The target is a DUF3194 domain-containing protein from Methanobacteriaceae.

Target sequence: MRKLSDQELDEISELAVKSAETFIYSRVSKKEILDLDIKVELDYDKGLDVDIDIDIKFDPLSKSDNTIAEEAANHAITQIDSYLAD

Starting binder sequence: SKLGEKIEKIKEGDKYILYKKILQIYLLEYRLARLLRYYEEEGGSKERTREILEIYEEKLFGEEFYEDYYEEEYEDFDPEKMFRLYYEIKNLLN

Backbone model:
């Protein structure tokens, strides 16, 4: 695994956030989400290791869907893998 | 002039802040209307309605800055209606 520059790590973080956010809002209207918090942590101890933590606060009167955050995180990881592929 | 440029930058900043507040008002109007229906038409309890109203109060009166990359269309904008709904619910819960 080649070493990634700080600039490349920032691009990966931004890609992860935007990918997860786009995925979430493609499935759930802004009116149903009270707050959305996406945190990305990158660790390159044994190669690049990506940890994505998504906290969705649904409006109290909306149906909550506890699978969306996991699906969005998985989608973002897939987008990062594609970005890094030659 | 430099003073003229500063005045225009302040005006643009105020317009941008106003736009963000309008977006918050639109979303809160929708949520308040749904909360009123919850209480009046869907059997919502007074206690639960008050809890939800308090959550919306933080967004209405908190100082929150919201970036506008979600590109909003204001189909049904009425800030006076939002405040009327808020105080109507407050009065019903009193």
């Amino acid at each position: 695994m080649r070493k990634l520059s700080d600039q490349e790590l920032d691009e990966i973080s931004e890609l992860a956030v935007k990918s997860a956010e786009t995925f979430i809002y493609s499935r759930v209207s802004k009116k149903e989400i009270l707050d959305l918090d996406i945190k990305v942590e990158l660790d390159y101890d044994k190669g690049l290791d990506v940890d994505i933590d998504i906290d969705i606060k649904f409006d109290p009167l909306s149906k909550s869907d506890n699978t969306i955050a996991e699906e969005a995180a998985n989608h973002a990881i897939t987008q990062i893998d594609s970005y890094l592929a030659d | 002039s430099k003073l003229g440029e500063k005045i225009e930058k302040i005006k643009e900043g105020d317009k941008y802040i106003l736009y963000k507040k309008i977006l918050q008002i639109y979303l809160l109007e929708y949520r308040l209307a749904r909360l009123l229906r919850y209480y009046e038409e869907e059997g919502g309890s007074k206690e639960r309605t008050r809890e939800i109203l308090e959550i919306y109060e933080e967004k209405l009166f908190g100082e929150e800055f919201y970036e506008d990359y979600y590109e909003e269309e204001y189909e049904d904008f009425d800030p006076e209606k939002m405040f009327r709904l808020y105080y109507e619910i407050k009065n019903l819960l009193n």

Every structure and change in binding described here is a computational prediction, not an experimental observation.

## Mutant 1: K59F

With K59F installed, the binder is predicted to be equivalent to the starting design, so the edit is not kept. Binder K59, in helix 2, lies against target L34, hydrogen-bonds to its backbone and forms a salt bridge with target D35. Phenylalanine retains only the packing against L34. Either the polar contacts contribute little, or the ring's nonpolar surface makes up for them.

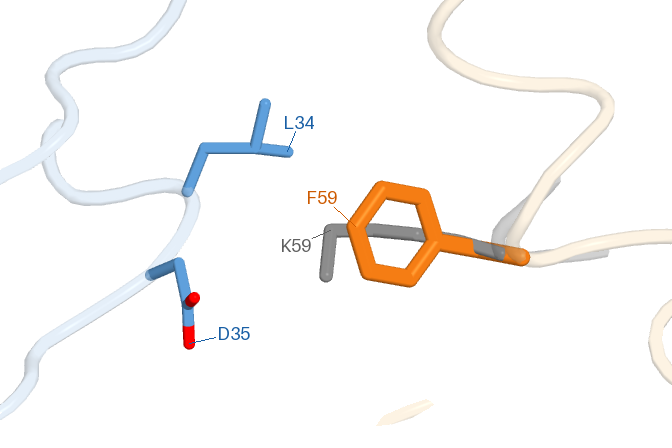
K59F, with the old binder side chain in gray, the new one in orange, and target L34 and D35 in blue. In every panel, a dashed line is a polar contact in that particular model; some don't hold up in repeat predictions, and the text doesn't count them.

## Mutant 2: K11R

What K11R does to predicted binding, relative to the starting design, is improve it, and this mutant becomes the best design so far. Binder position 11 lies in strand 1, where neither lysine nor arginine holds a steady contact with the target at this stage. The charge is unchanged, and the contacts do not explain the gain.

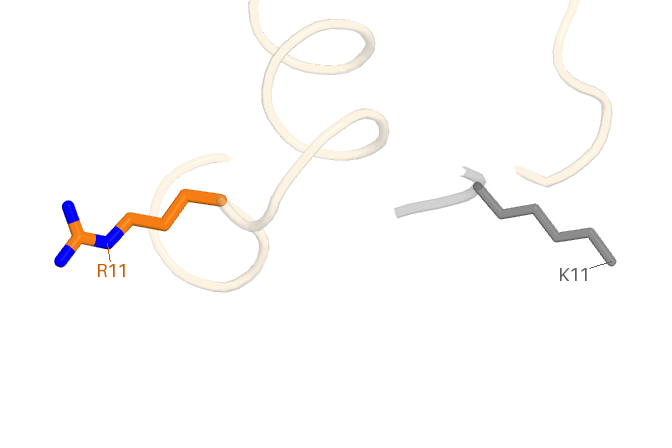
K11R, with the old binder overlaid on the new pose and no target residue near enough to draw.

## Mutant 3: L35G

For L35G, the computed verdict is weaker binding, and the edit is dropped. Binder L35, in helix 1, rests against target L61, which glycine hardly reaches. Binder K59 also loses its packing and hydrogen bond with target L34, while binder I55 gains contact with target P60. Glycine tends to destabilize helices, so the cost may come from a looser helix 1 as much as from the missing side chain.

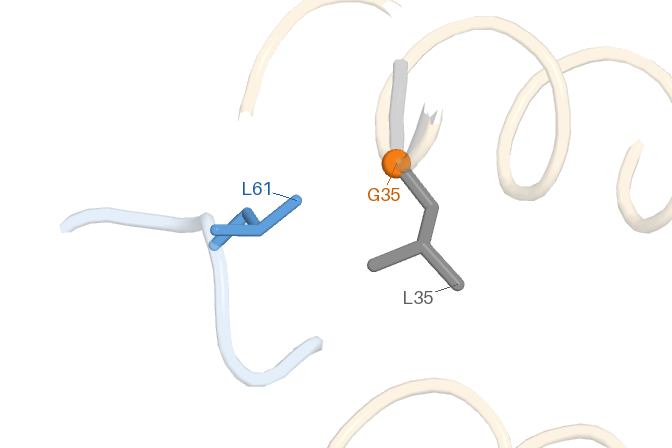
L35G beside target L61.

## Mutant 4: R34N

With R34N, the binder is expected to rank far below the best design so far. Binder R34, in helix 1, forms salt bridges with target E32 and D59, lies against L61 and hydrogen-bonds to S62. Asparagine keeps only a glancing contact with L61, probably because it lacks the reach and charge to link the acids. New packing between binder R31 and target D59 does not compensate, and R34 stays.

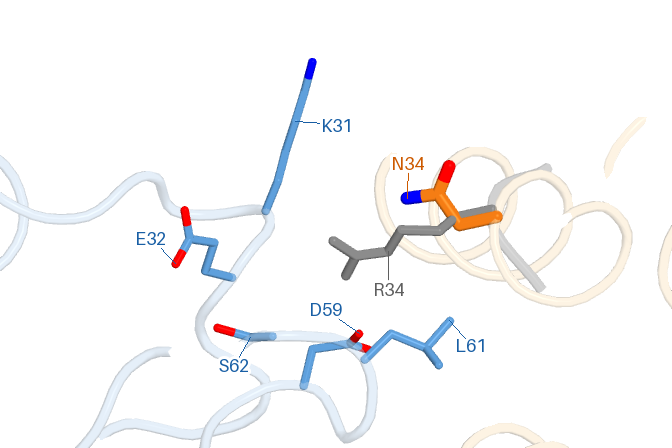
R34N among target K31, E32, D59, L61 and S62.

## Mutant 5: R34Y

With R34Y installed, the design is predicted to be a far inferior binder and is set aside. The mutant cannot be placed reliably on the target, so its contacts are unknown. Tyrosine is large and can hydrogen-bond, but it lacks the positive charge that arginine offers target E32 and D59, a plausible reason for the loss.

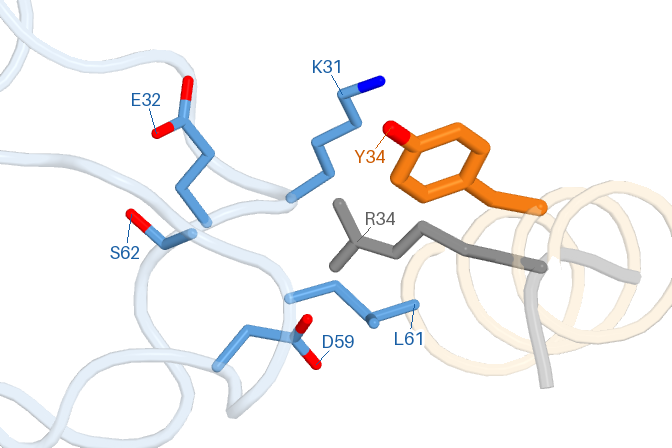
R34Y with target K31, E32, D59, L61 and S62.

## Mutant 6: R34I

The effect of R34I on modelled binding is to reduce it sharply, so arginine again remains. Isoleucine only grazes target L61, and the salt bridges to target E32 and D59 and the hydrogen bond to S62 are gone. Polar, aromatic and aliphatic replacements all fare badly, which suggests that this site needs a long, positively charged side chain.

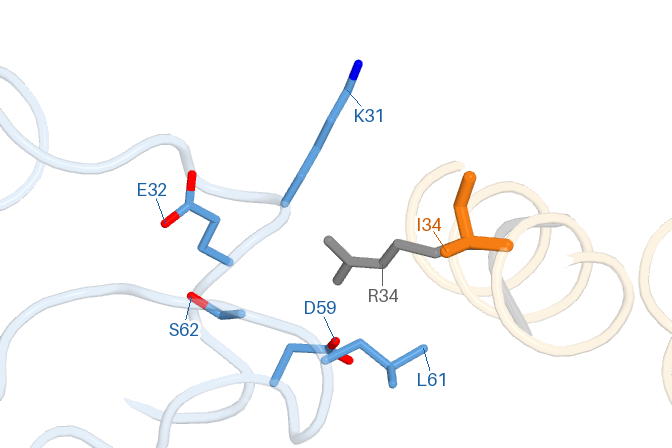
R34I near target K31, E32, D59, L61 and S62.

## Mutant 7: E88K

The computed verdict on E88K is neutral for binding, and the edit is not adopted. Binder position 88 is in helix 4, and neither glutamate nor lysine has a lasting contact with the target. Although the target is rich in acidic residues, reversing a charge away from the interface appears to offer nothing.

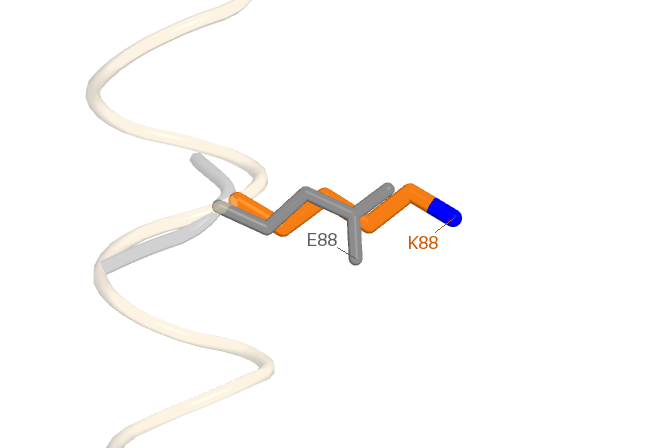
E88K, with no target residue close enough to show.

## Mutant 8: L27F

With L27F, the binder is predicted to rank alongside the best design so far, which keeps its leucine. Both side chains at this helix 1 position lie against target K30 and K31, whose long hydrocarbon stems can suit either. The pose shifts, bringing salt bridges from binder K9 to target D10 and E14 and from binder R11 to target D6. Meanwhile, binder R31 and K59 lose their hydrogen bonds to the backbone of target K30 and L34, respectively. The gains and losses may cancel.

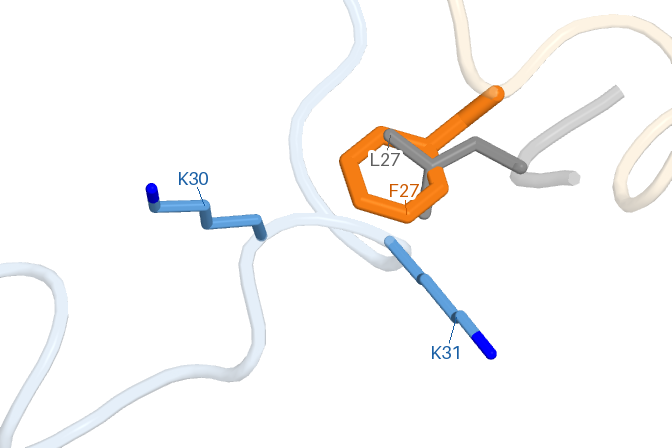
L27F alongside target K30 and K31.

## Mutant 9: Y56K

With Y56K in place, the design is expected to prove an inferior binder, so tyrosine stays. Binder Y56, in helix 2, contacts target L34 and D59 and hydrogen-bonds to D59. Lysine trades these for a salt bridge with D59. The pose also moves, and binder K59 loses its hydrogen bond to the target L34 backbone. A complementary charge seems to be worth less here than a ring that supplies both packing and a hydroxyl group.

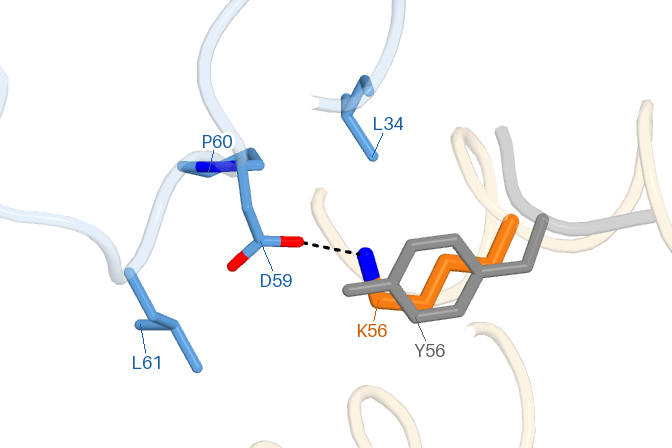
Y56K with target L34, D59, P60 and L61.

## Mutant 10: I52W

What I52W does to predicted binding is reduce it greatly, and the edit is discarded. Binder I52, in helix 2, fits against P60 and L61 in a target loop. With tryptophan, no dependable arrangement of the complex emerges, so there are no new contacts to compare. The indole may simply be too bulky for the space that isoleucine fills.

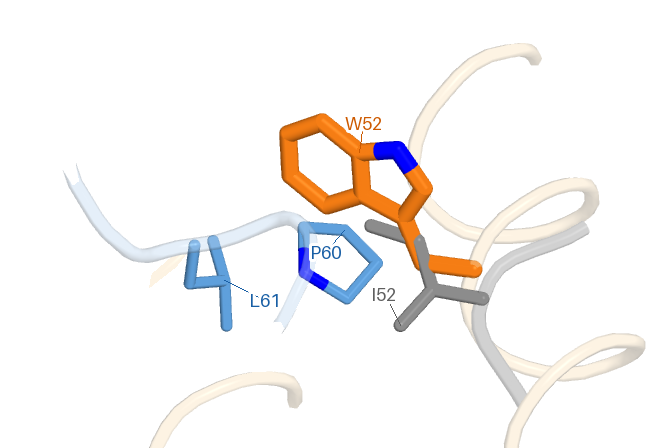
I52W next to target P60 and L61.

## Mutant 11: L23D

For L23D, the computed verdict is stronger binding, and the mutant, which also carries K11R, becomes the best design so far. Binder L23, in strand 2, only brushes target K30. The aspartate sits near target D35, a pairing of like charges that would normally be unfavorable. However, the pose shifts: binder K9 gains salt bridges with target D10 and E14, and binder R11 with target D6, while binder K59 loses its hydrogen bond to the target L34 backbone.

The benefit may therefore be indirect, with strand 1 settling against the acidic target helix. The same bridges appear with L27F without a net gain, so they are at most a partial explanation.

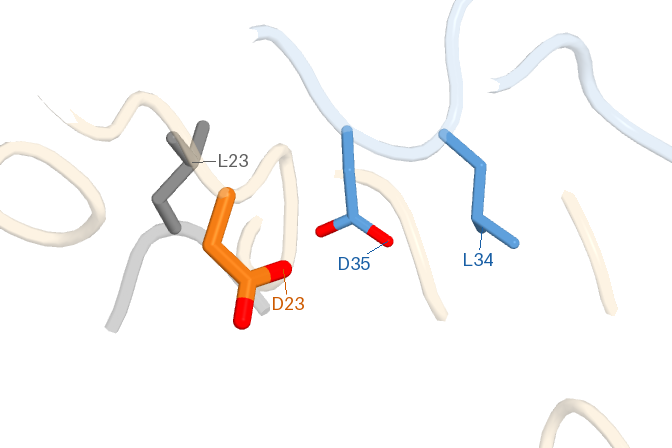
L23D near target L34 and D35, with the old binder superimposed on the new pose.

## Mutant 12: E88K

With E88K, now tested on top of L23D, the binder is expected to rank level with the best design so far, and the edit is again left out. This helix 4 position still has no steady partner on the target. Elsewhere, binder E5 comes close to the similarly charged target E21, at no evident cost.

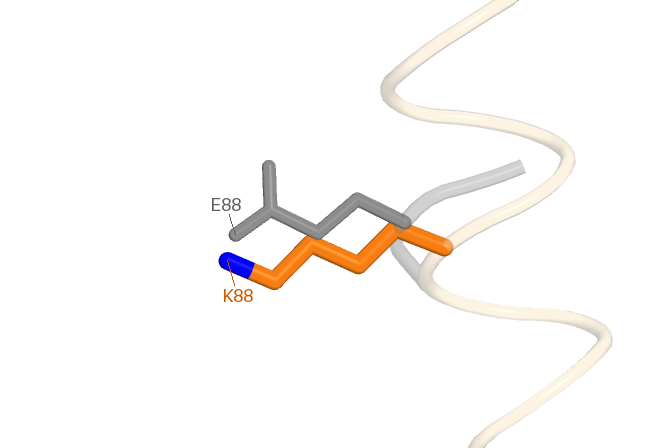
E88K, with no target residue within drawing range.

## Mutant 13: D14V

With D14V installed, the binder is predicted to be far weaker, and the edit is rejected. Binder D14, in the loop between strands 1 and 2, makes a main-chain hydrogen bond with the backbone of target Y44 and nestles against Y44 and D45, despite sharing the charge of D45. Valine holds none of these contacts. The pose shifts, and the salt bridges from binder K9, R11 and K15 to target D10, D6 and E41, respectively, are lost. Aspartate suits tight turns, so it may set a loop shape that positions both strands.

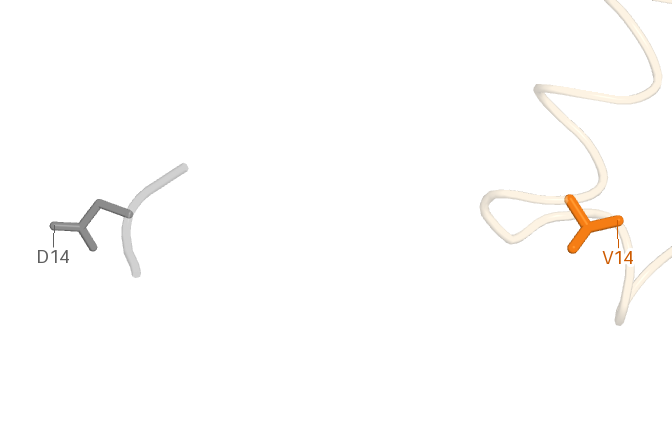
D14V, with the old binder laid over the new pose and no target residue close enough to draw.

## Mutant 14: T49V

T49V does essentially nothing to predicted binding and is not carried forward. The edit exchanges a hydroxyl for a methyl group in binder helix 2, where neither residue consistently touches the target. Binder Y56 picks up contact with target L34, apparently too small a change to matter.

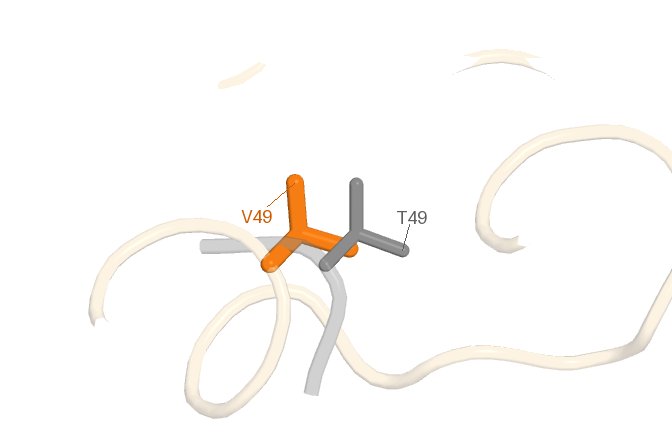
T49V, with no target residue near enough to appear.

## Mutant 15: L35M

The modelled verdict on L35M is neutral for binding, so leucine is retained. Methionine only skims target L61, where binder L35 makes a fuller contact. Glycine weakens the same contact and fares worse, so packing against L61 does not by itself account for the results here. Leucine and methionine both favor helices, and support for helix 1 may be the more important role.

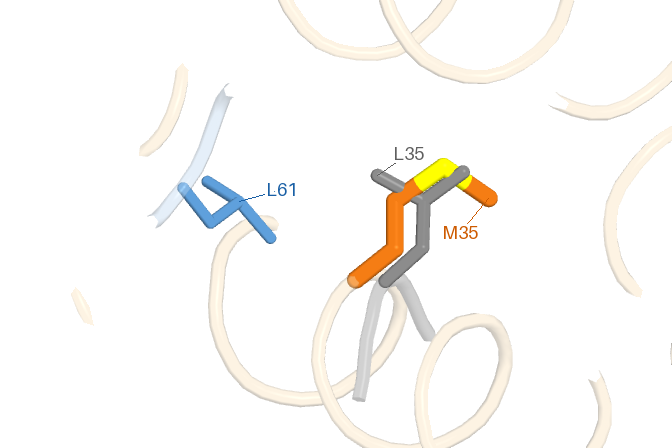
L35M beside target L61.

## Mutant 16: R11K

With R11K, the binder is predicted to rank alongside the best design so far, and R11 stays. The edit restores the original strand 1 residue. In the current pose, both side chains form a salt bridge with target D6, and lysine also lies against it. Either positive residue seems sufficient, so the earlier advantage of arginine may depend on the rest of the design.

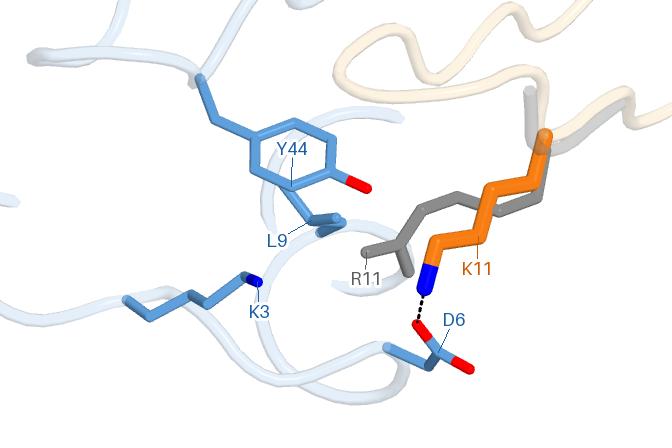
R11K among target K3, D6, L9 and Y44.

## Mutant 17: I22V

With I22V installed, the design is expected to prove an equivalent binder, and the edit is not kept. Binder I22, in strand 2, pairs its backbone with that of target L36 and touches both L36 and target E21. The shorter valine loses E21 but keeps the hydrogen bond and packing with L36, while binder Y56 gains contact with target L34. Both residues are beta-branched and suit a strand, which probably preserves the pairing.

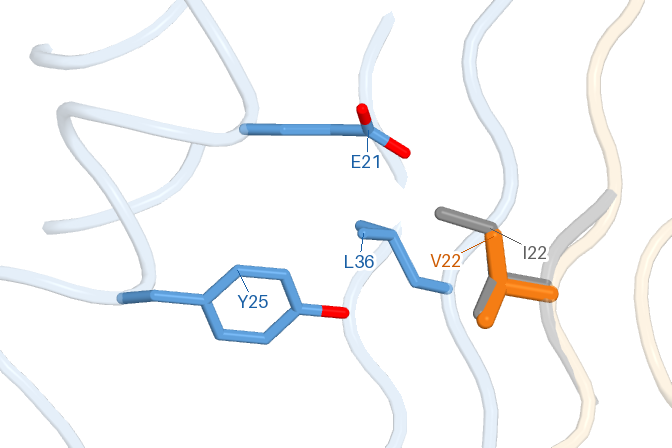
I22V with target E21, Y25 and L36.

## Mutant 18: D14Y

What D14Y does to computed binding is weaken it severely, so aspartate remains. Like valine, tyrosine in this binder loop loses the backbone hydrogen bond with target Y44 and the packing against Y44 and D45. The pose changes, separating binder K9 from target D10 and E14, and binder R11 from target D6. Both replacements remove a like-charge pairing and still do far worse, which supports the idea that loop geometry outweighs that repulsion.

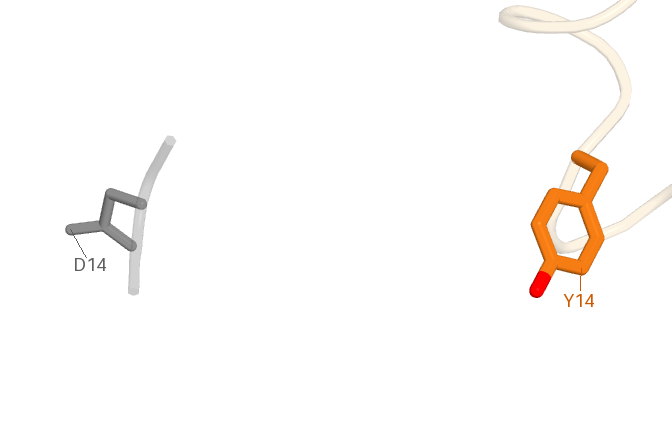
D14Y, with the old binder aligned to the new pose and no target residue near enough to show.

## Mutant 19: L18F

For L18F, the predicted verdict is neutral for binding, and the edit is not adopted. Binder L18, in strand 2, pairs its backbone with that of target V40 and rests its side chain on S13 and V17 of the target helix. Phenylalanine keeps all of this and also reaches target E14. The site appears to have room for a ring without rewarding the extra surface.

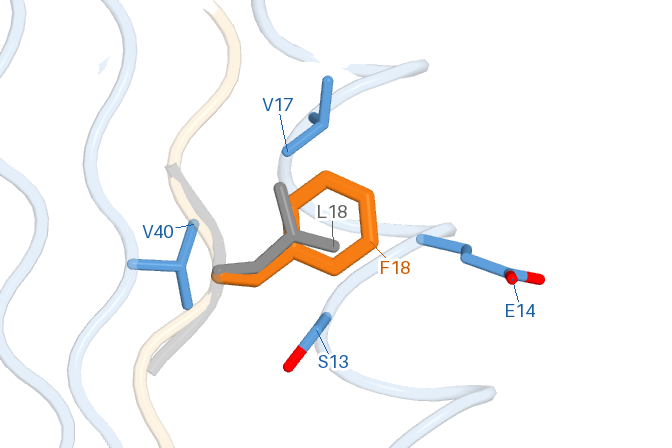
L18F with target S13, E14, V17 and V40.

## The final design and what the target wants

The best design overall carries K11R and L23D. It is predicted to bind far better than the starting design, and its interface is modelled with confidence.

Final binder sequence: SKLGEKIEKIREGDKYILYKKIDQIYLLEYRLARLLRYYEEEGGSKERTREILEIYEEKLFGEEFYEDYYEEEYEDFDPEKMFRLYYEIKNLLN

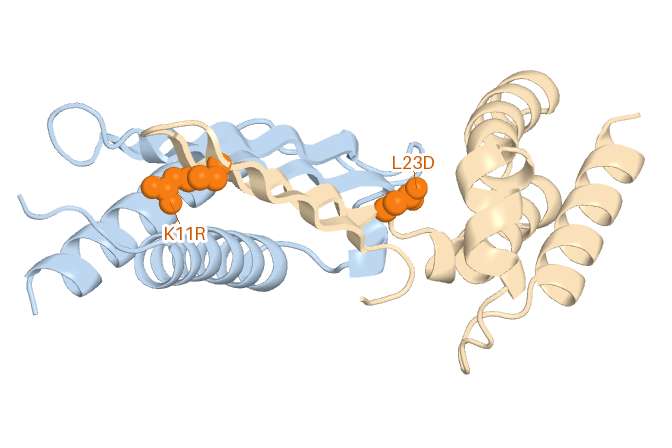
The whole final complex, with the target in pale blue, the binder in pale orange and the side chains changed by K11R and L23D as orange spheres.

The predictions favor a binder that pairs a strand with the target's own and holds on at both ends. Binder Y16, L18, K20, I22 and Q24 make backbone hydrogen bonds with target L42, V40, I38, L36 and L34, respectively. Along this stretch, hydrophobic side chains suit binder positions 18 and 22, with some freedom in size. Binder K15, K20 and K21 meet target E41, E21 and D37, although no mutant tests these lysines.

At one end, the predictions favor aspartate at binder position 14, beside target Y44, and a pose in which binder K9 and either arginine or lysine at 11 reach target D6, D10 and E14. At the other, they favor binder R34 between target E32 and D59, a moderately sized hydrophobic residue such as binder I52 against target P60 and L61, and binder Y56 at target D59. Binder position 35 accepts leucine or methionine, and aspartate is preferred to leucine at 23, for reasons the contacts only partly explain.

The binder edits to avoid, on these predictions, are uncharged replacements for R34, valine or tyrosine at 14, tryptophan at 52, lysine at 56 and glycine at 35. Phenylalanine at 18, 27 or 59 brings no expected gain, nor do T49V and E88K. Local charge matching alone is a poor guide on this target, so each edit is best judged together with its effect on the whole pose.